Mutating an antibody Fv against a Carnobacterium UPF0145 protein

Our target is the UPF0145 protein SAMN05878443_0953 from Carnobacterium: MIVTTTESIENFGISSYEGIVFGEVISGINLVKDNDAGLLNKIDERYQKYENILSDSRGVVLEEMKLKAAELGADAIVGVKMDYETLGSDNGMIIVTCSGTAVKVKTFM

We start from this Fv, numbered sequentially along each chain: VH: EVQLVESGGGLVKPGGSLKLSCTASGFTFDEYDMSWVRQTPEKRLEWVAFINDDGSNTYYPDTVKGRFTISRDNAENTLYLQMSSLKSEDTAIYYCARYESIFLKYWGLGTTLTVSS VL: DIQMTQSPSSLSASLGGRVTITCKASQDVIEALAWYQHKPGKGPRLLIHYADTLLPGIPSRFSGSGSGRDYSFSISNLEPEDVATYYCLQVYSGLSFGAGTKLELK

A model of the two together, with the target as the first chain:
């Protein structure tokens, strides 16, 4: 499955539009109160942990979106957009969503 | 059942010409892009020519540009490859192949061209 | 022009074993990559397209992965029918095949 954020793929034409597809995941990003001592190491580890949650969430939603596009018989997804929203007040859940247009492609050149 | 049958291969001297044919059946020929691909004696696969569904666009690699011409007769469900100024490097098995979207999914069994003195 | 570097050029492996073949593109081919099996006297057989997607009827012991410039193809539980030459193909810009990998059983 070819996936792009652009509306088109330079060397391929769109032969048909199969539909809009989505992926979404809700993850807990609860700012865990950590009891470990090392201040600088804990700050770097905390940021890395949150970046890993975001990275994993992107992977999950992209795979979900690809599966739905495949069910429609698509070859590619164009115009992909990722959105990130927090849910709840201070407890922090994150919703990661993506959307795109499932298409069939043909060689243009 | 999709079928592609190449013909017209043979032995030709350097500088000679030969026209290959590929007869298609089991699908609506005029809706599909086509290519010729060859396998050299060294077992390399090389793309040789492309033609789109109505024949309005053709493309060639530099190795054959100006010497080879791909064409199609959609009324006769036939793809052609006109080859001229043949070289020993053109010795290969030539395959006709049909696109499914952007990939070559259906292939014939090939026809052999030998260019030798 | 996109160059495809396929490795290794040949493999020898035992029945029931696992092999992996790689292709590296000279530039990003955005998963516009296929894997073919080719046996003498036949046309190439399309096994995998879009880098990781098996065609209908292809056994699940065949697999593909990769993105960008780096792609891999694997066969698990090798069977005698898997004796063939395997090629990658990029179709993003023109058509470029890897040099092929000849697979033999020990």

All structures and effects on binding here are computed, not measured.

We begin with light-chain Y50T, at a CDR-L2 tyrosine lying against target M1, I2 and D75. Provided threonine is present, the hold on the target is predicted to tighten, and this variant becomes the parent, the design we build on. Threonine keeps those neighbours and hydrogen-bonds to the backbone of target M1. Light-chain D52 gains a bond there too, plus a salt bridge to target K66. The smaller side chain probably lets the loop settle closer.

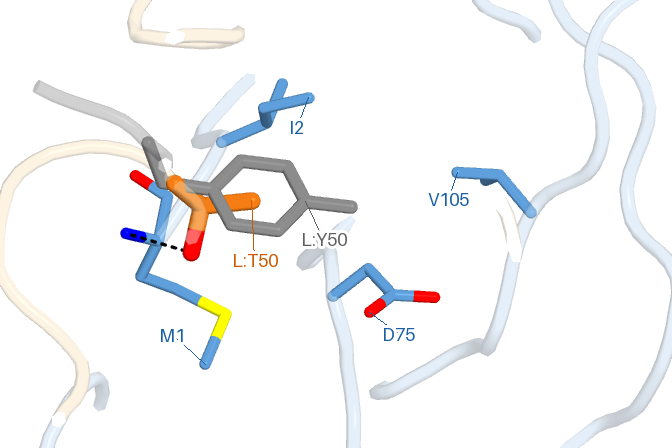
Light-chain Y50T, with the old side chain gray, the new one orange, and target M1, I2, D75 and V105 blue. In every panel, a dashed line is a polar contact in that particular model; the description keeps to bonds found in a majority of the models.

Next, heavy-chain T58K and I102P join the reversal light-chain T50Y. Heavy-chain T58 has no lasting contact, while I102, in CDR-H3, nestles among target F12, V105, K106 and T107. This variant is a far weaker predicted binder than the parent. No reliable complex emerges, but losing both the isoleucine and light-chain T50 is a plausible cause.

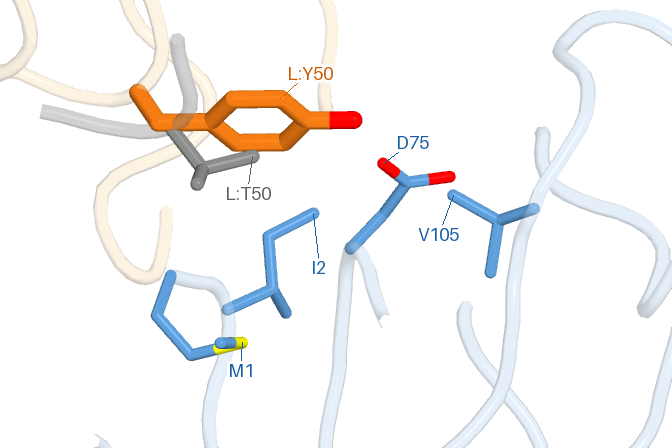
Light-chain T50Y beside target M1, I2, D75 and V105.

Light-chain L95Y replaces a CDR-L3 leucine resting on target M109. Against the parent, the computed outcome is flat, so leucine stays. The tyrosine only grazes target T107 and M109, apparently gaining nothing from its ring.

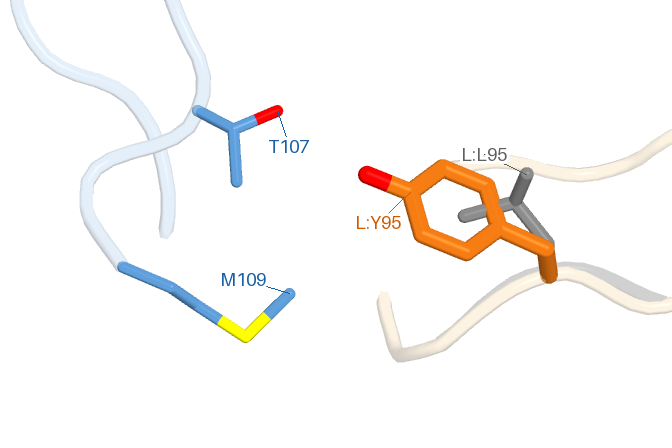
Light-chain L95Y beside target T107 and M109.

Light-chain T50S takes a methyl group from the threonine touching target M1, I2 and D75. Modelled association is disfavored relative to the parent. Serine still contacts M1 and bonds to the D75 backbone, but loses the packing against I2 and D75 and a bond to M1. The methyl probably helps fill this site.

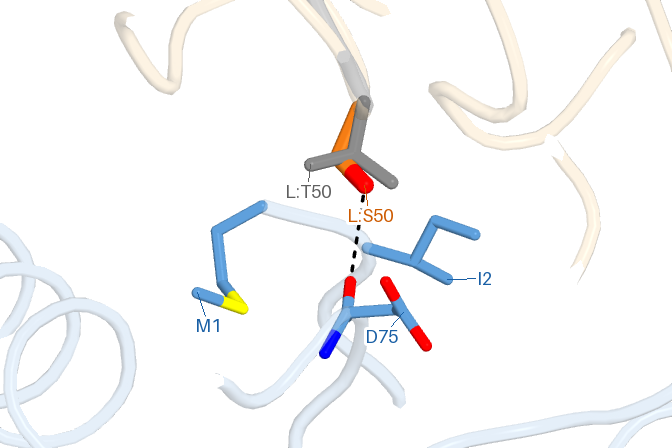
Light-chain T50S beside target M1, I2 and D75.

Heavy-chain D33E lengthens a CDR-H1 acid that brushes target T107. This variant should bind about as well as the parent, which we keep. Glutamate just reaches target K106 without forming a salt bridge, which may be why little changes.

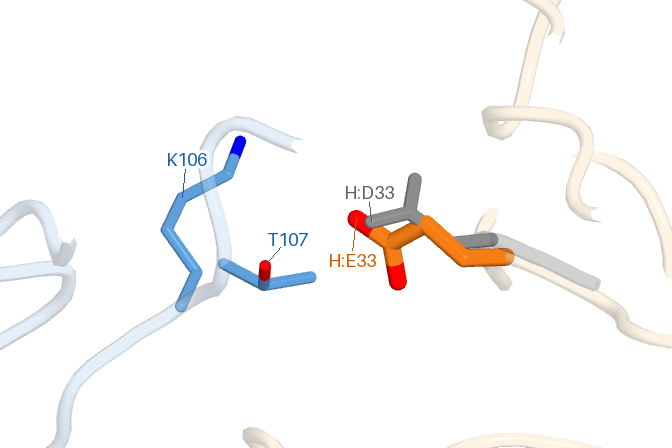
Heavy-chain D33E beside target K106 and T107.

Now take heavy-chain Y59L with light-chain I30M and T53S. The tyrosine, in CDR-H2, leans on target M109 and bonds to its backbone. The isoleucine skims target I2, I9 and F12, and the threonine skims M1 and A70. With these mutations, the hold is expected to loosen. Serine bonds to the target M1 backbone, but methionine makes only faint contact and leucine lets go of M109, a loss that may outweigh the gain.

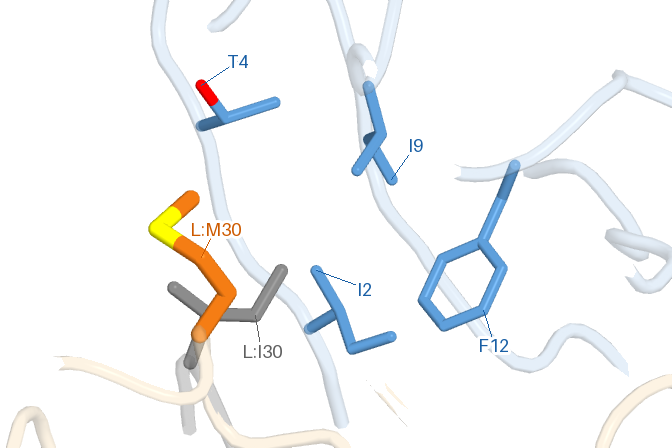
Light-chain I30M beside target I2, T4, I9 and F12.

Heavy-chain T28D, at a CDR-H1 position with no regular partner, comes with heavy-chain I102P and light-chain T50Y, which alter the contacts around target F12 and M1. The variant is a far weaker predicted binder than the parent. It cannot be placed reliably, and suspicion falls on the recurring pair, I102P and T50Y.

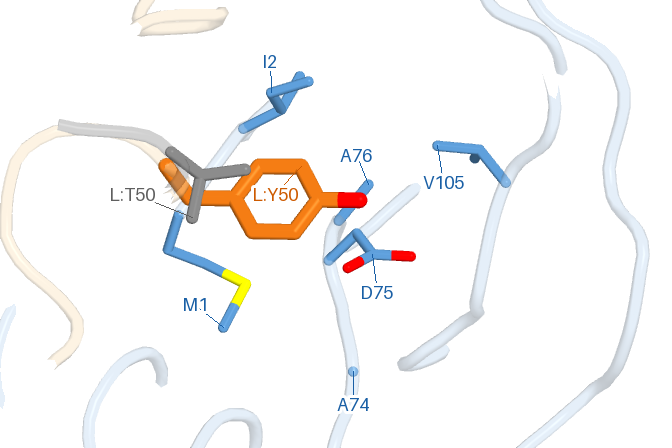
Light-chain T50Y, overlaid on the parent's pose, near target M1, I2, D75 and V105.

We then combine heavy-chain Y59A and I102L with light-chain A32D. The tyrosine holds target M109, while the isoleucine and alanine both meet target F12. The computed outcome is strongly negative against the parent. There is no dependable structure to inspect, though a charge beside the hydrophobic F12 could be costly.

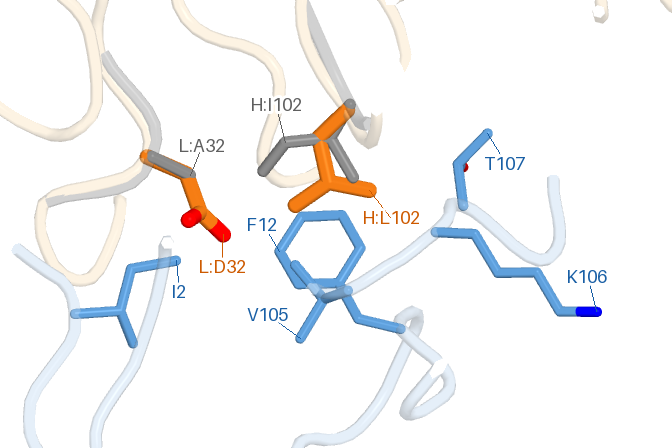
Heavy-chain I102L and light-chain A32D, overlaid on the parent's pose, near target I2, F12 and V105 to T107.

Heavy-chain Y59P changes that same tyrosine, alongside light-chain H49F, in the framework near target A74 and D75, and light-chain G94L, just within reach of target M109. Predicted association is on par with the parent, which stays. Proline still rests on M109, and the other two remain marginal. Heavy-chain N57 picks up a bond to the M109 backbone, perhaps replacing the tyrosine's.

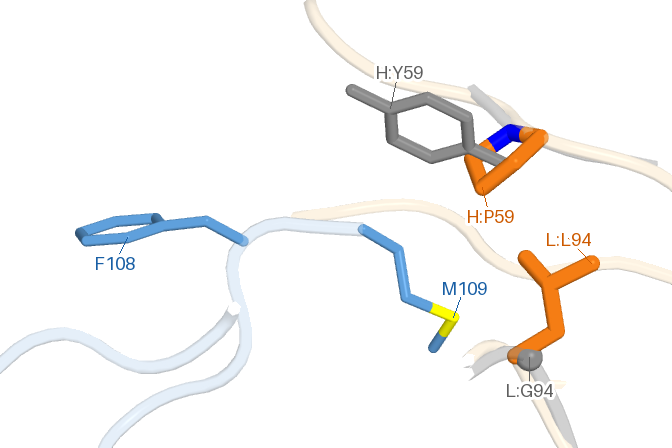
Heavy-chain Y59P and light-chain G94L beside target F108 and M109.

Next come heavy-chain Y99H and light-chain E31M and S93K. The tyrosine has no stable contact, the glutamate lies against target I2, and the serine brushes target N11. This variant should bind more tightly than the parent, and it takes over that role. The new residues have much the same contacts, while heavy-chain S101 bonds to the target V105 backbone and light-chain I30 meets target F12. Methionine plausibly suits the nonpolar I2 better than glutamate does, but we cannot divide the credit.

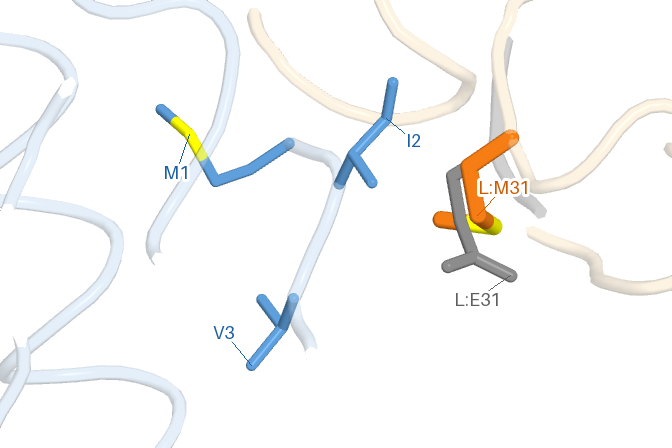
Light-chain E31M beside target M1, I2 and V3.

In this parent, heavy-chain Y59G and light-chain I30M and T53W change residues that contact target M109, F12 and the M1 backbone, respectively. With them present, the modelled hold loosens. Tryptophan reaches target L67 and A70, but the threonine's hydrogen bond is gone, and glycine and methionine hardly touch the target. The new packing apparently does not repay these losses.

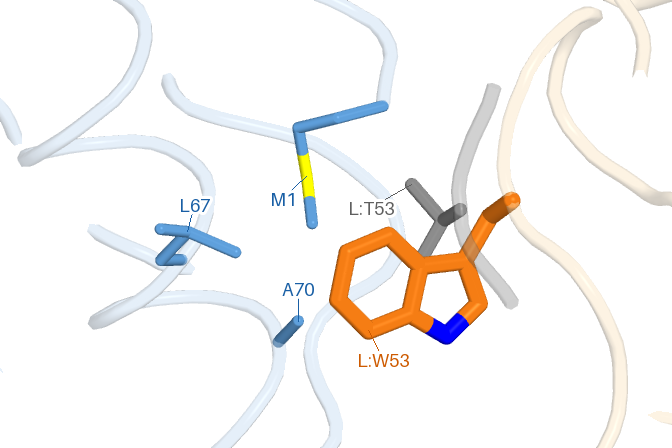
Light-chain T53W beside target M1, L67 and A70.

Heavy-chain I102V and light-chain T50A and Y92F each trim a side chain. The isoleucine sits by target F12 and the threonine by M1, while the tyrosine covers target N11 and F12 and bonds to the E10 backbone. This is a far weaker predicted binder than the parent. Valine keeps its partners, but alanine loses target I2 and D75, and phenylalanine loses F12 and the bond to E10. That suggests the light-chain changes matter, without isolating them.

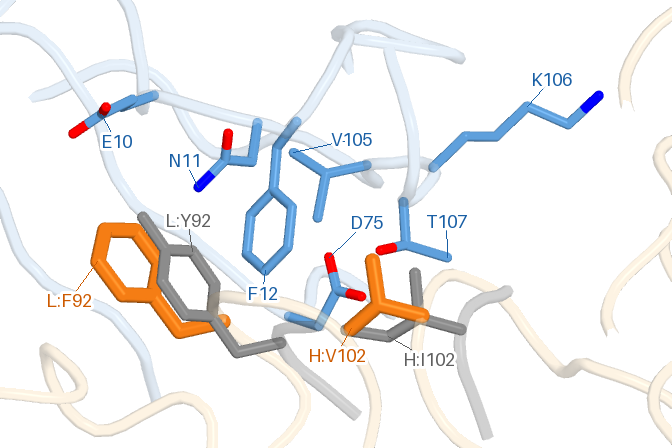
Heavy-chain I102V and light-chain Y92F near target E10 to F12 and V105 to T107.

Now we try light-chain G94L alone, at the glycine bordering target M109. The computed effect on binding is flat, and the parent stays. Leucine finds target F108, but heavy-chain W47, F50 and Y59 release M109, so one hydrophobic contact seems to be traded for another.

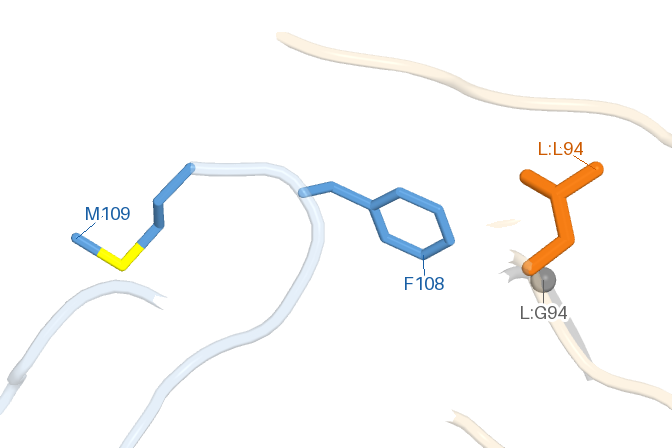
Light-chain G94L beside target F108 and M109.

Light-chain T50E, D52P and Y92S alter the bonds to target M1, the salt bridge to K66 and the ring over F12. Predicted association is disfavored relative to the parent. Glutamate sits close to the negative target D75, proline loses the aspartate's contacts, and serine keeps only a backbone bond to target N11. Repulsion and lost contacts probably both contribute.

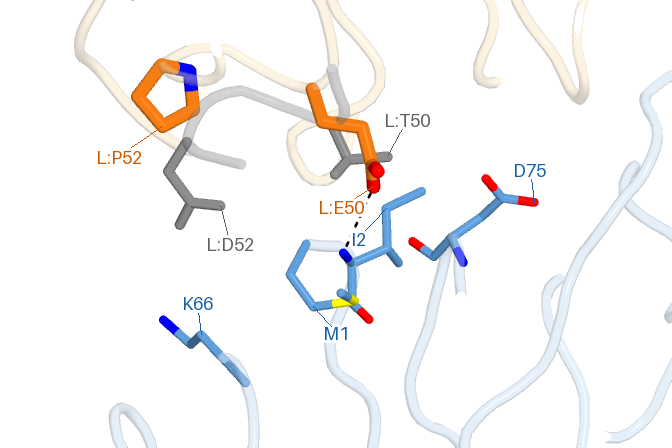
Light-chain T50E and D52P beside target M1, I2, K66 and D75.

Heavy-chain I102P and light-chain T50Y, at the target F12 and M1 sites, now come with light-chain M31E, at the methionine on target I2. This variant should bind far less tightly than the parent. Proline retains only F12, tyrosine lacks the bonds to M1, and glutamate has no lasting contact. Weakening both sites together likely explains the drop.

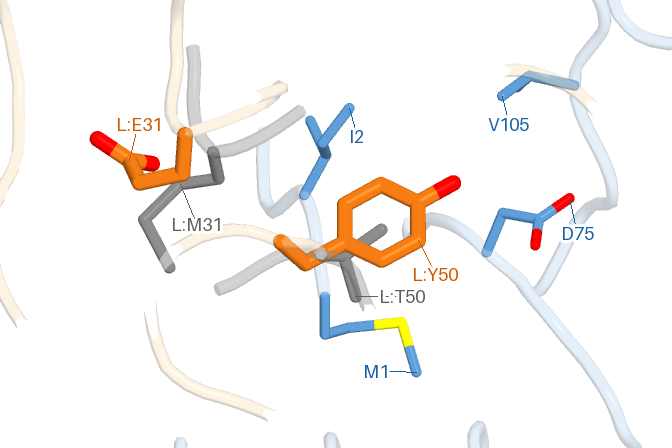
Light-chain T50Y and M31E beside target M1, I2, D75 and V105.

Heavy-chain Y59E joins light-chain G94L and L95Y. The old tyrosine and leucine press on target M109, and the glycine skirts it. Modelled association is favored over the parent, making this the new parent. All three new side chains meet target F108, as do heavy-chain W47 and F50, and heavy-chain N57 bonds to its backbone. Neither light-chain mutation helps alone in earlier parents, so they may cooperate in enclosing F108, although the glutamate is never tested by itself.

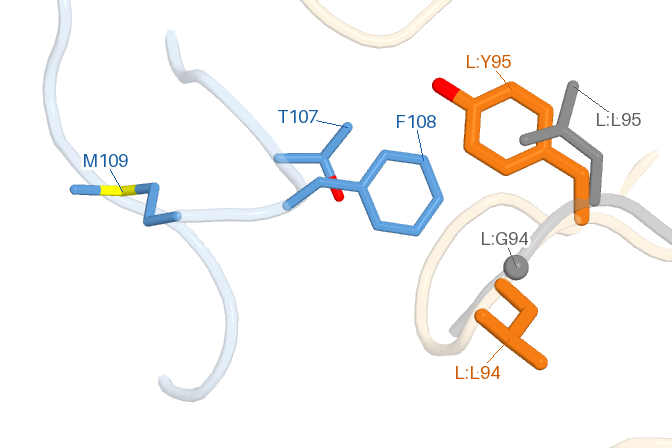
Light-chain L95Y and G94L beside target T107, F108 and M109.

Consider light-chain H49Y, T50N and Y92R. The histidine grazes target M1, A74 and D75, the threonine bonds to M1, and the tyrosine covers target N11 and F12. With these mutations, the hold is predicted to loosen greatly. No trustworthy pose emerges, so contacts cannot tell us why.

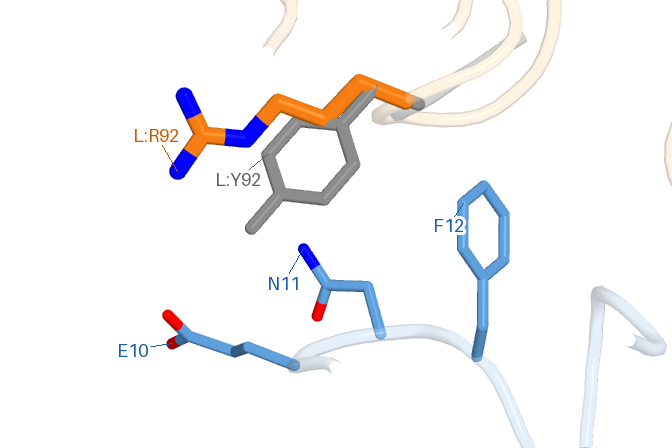
Light-chain Y92R, overlaid on the parent's pose, near target E10, N11 and F12.

Our best design, predicted to bind far better than the start, carries heavy-chain Y59E and Y99H with light-chain E31M, Y50T, S93K, G94L and L95Y: VH: EVQLVESGGGLVKPGGSLKLSCTASGFTFDEYDMSWVRQTPEKRLEWVAFINDDGSNTEYPDTVKGRFTISRDNAENTLYLQMSSLKSEDTAIYYCARHESIFLKYWGLGTTLTVSS VL: DIQMTQSPSSLSASLGGRVTITCKASQDVIMALAWYQHKPGKGPRLLIHTADTLLPGIPSRFSGSGSGRDYSFSISNLEPEDVATYYCLQVYKLYSFGAGTKLELK

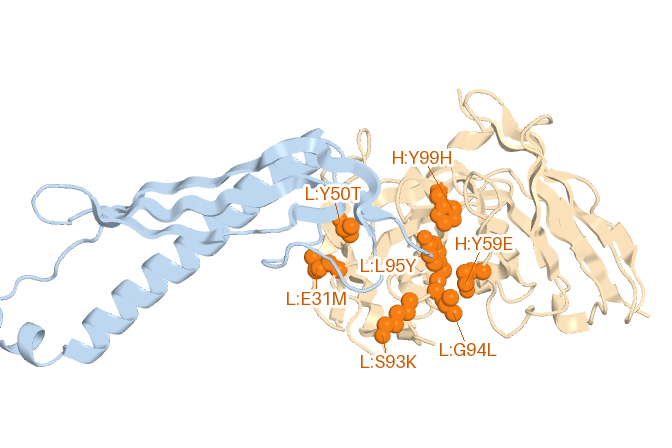
The whole final complex, with the target pale blue, the binder pale orange and the mutated side chains as orange spheres.

So what does this target want? At its N-terminus, the predictions favor threonine at light-chain 50, compact yet able to pack and hydrogen-bond. Light-chain D52 and T53 add bonds to the target M1 backbone, and the nonpolar light-chain M31 covers target I2. Around target F12, they favor keeping the hydrophobic heavy-chain I102, the small light-chain A32 and the aromatic light-chain Y92, with heavy-chain S101 bonding to target D75 and V105. For target F108, they favor a largely hydrophobic enclosure of light-chain L94 and Y95 with heavy-chain W47, F50 and E59.

The predictions disfavor tyrosine or serine at light-chain 50. On the less certain evidence of combined mutations, they also argue against proline at heavy-chain 102, acids facing target F12 or D75, and giving up the tyrosine at light-chain 92.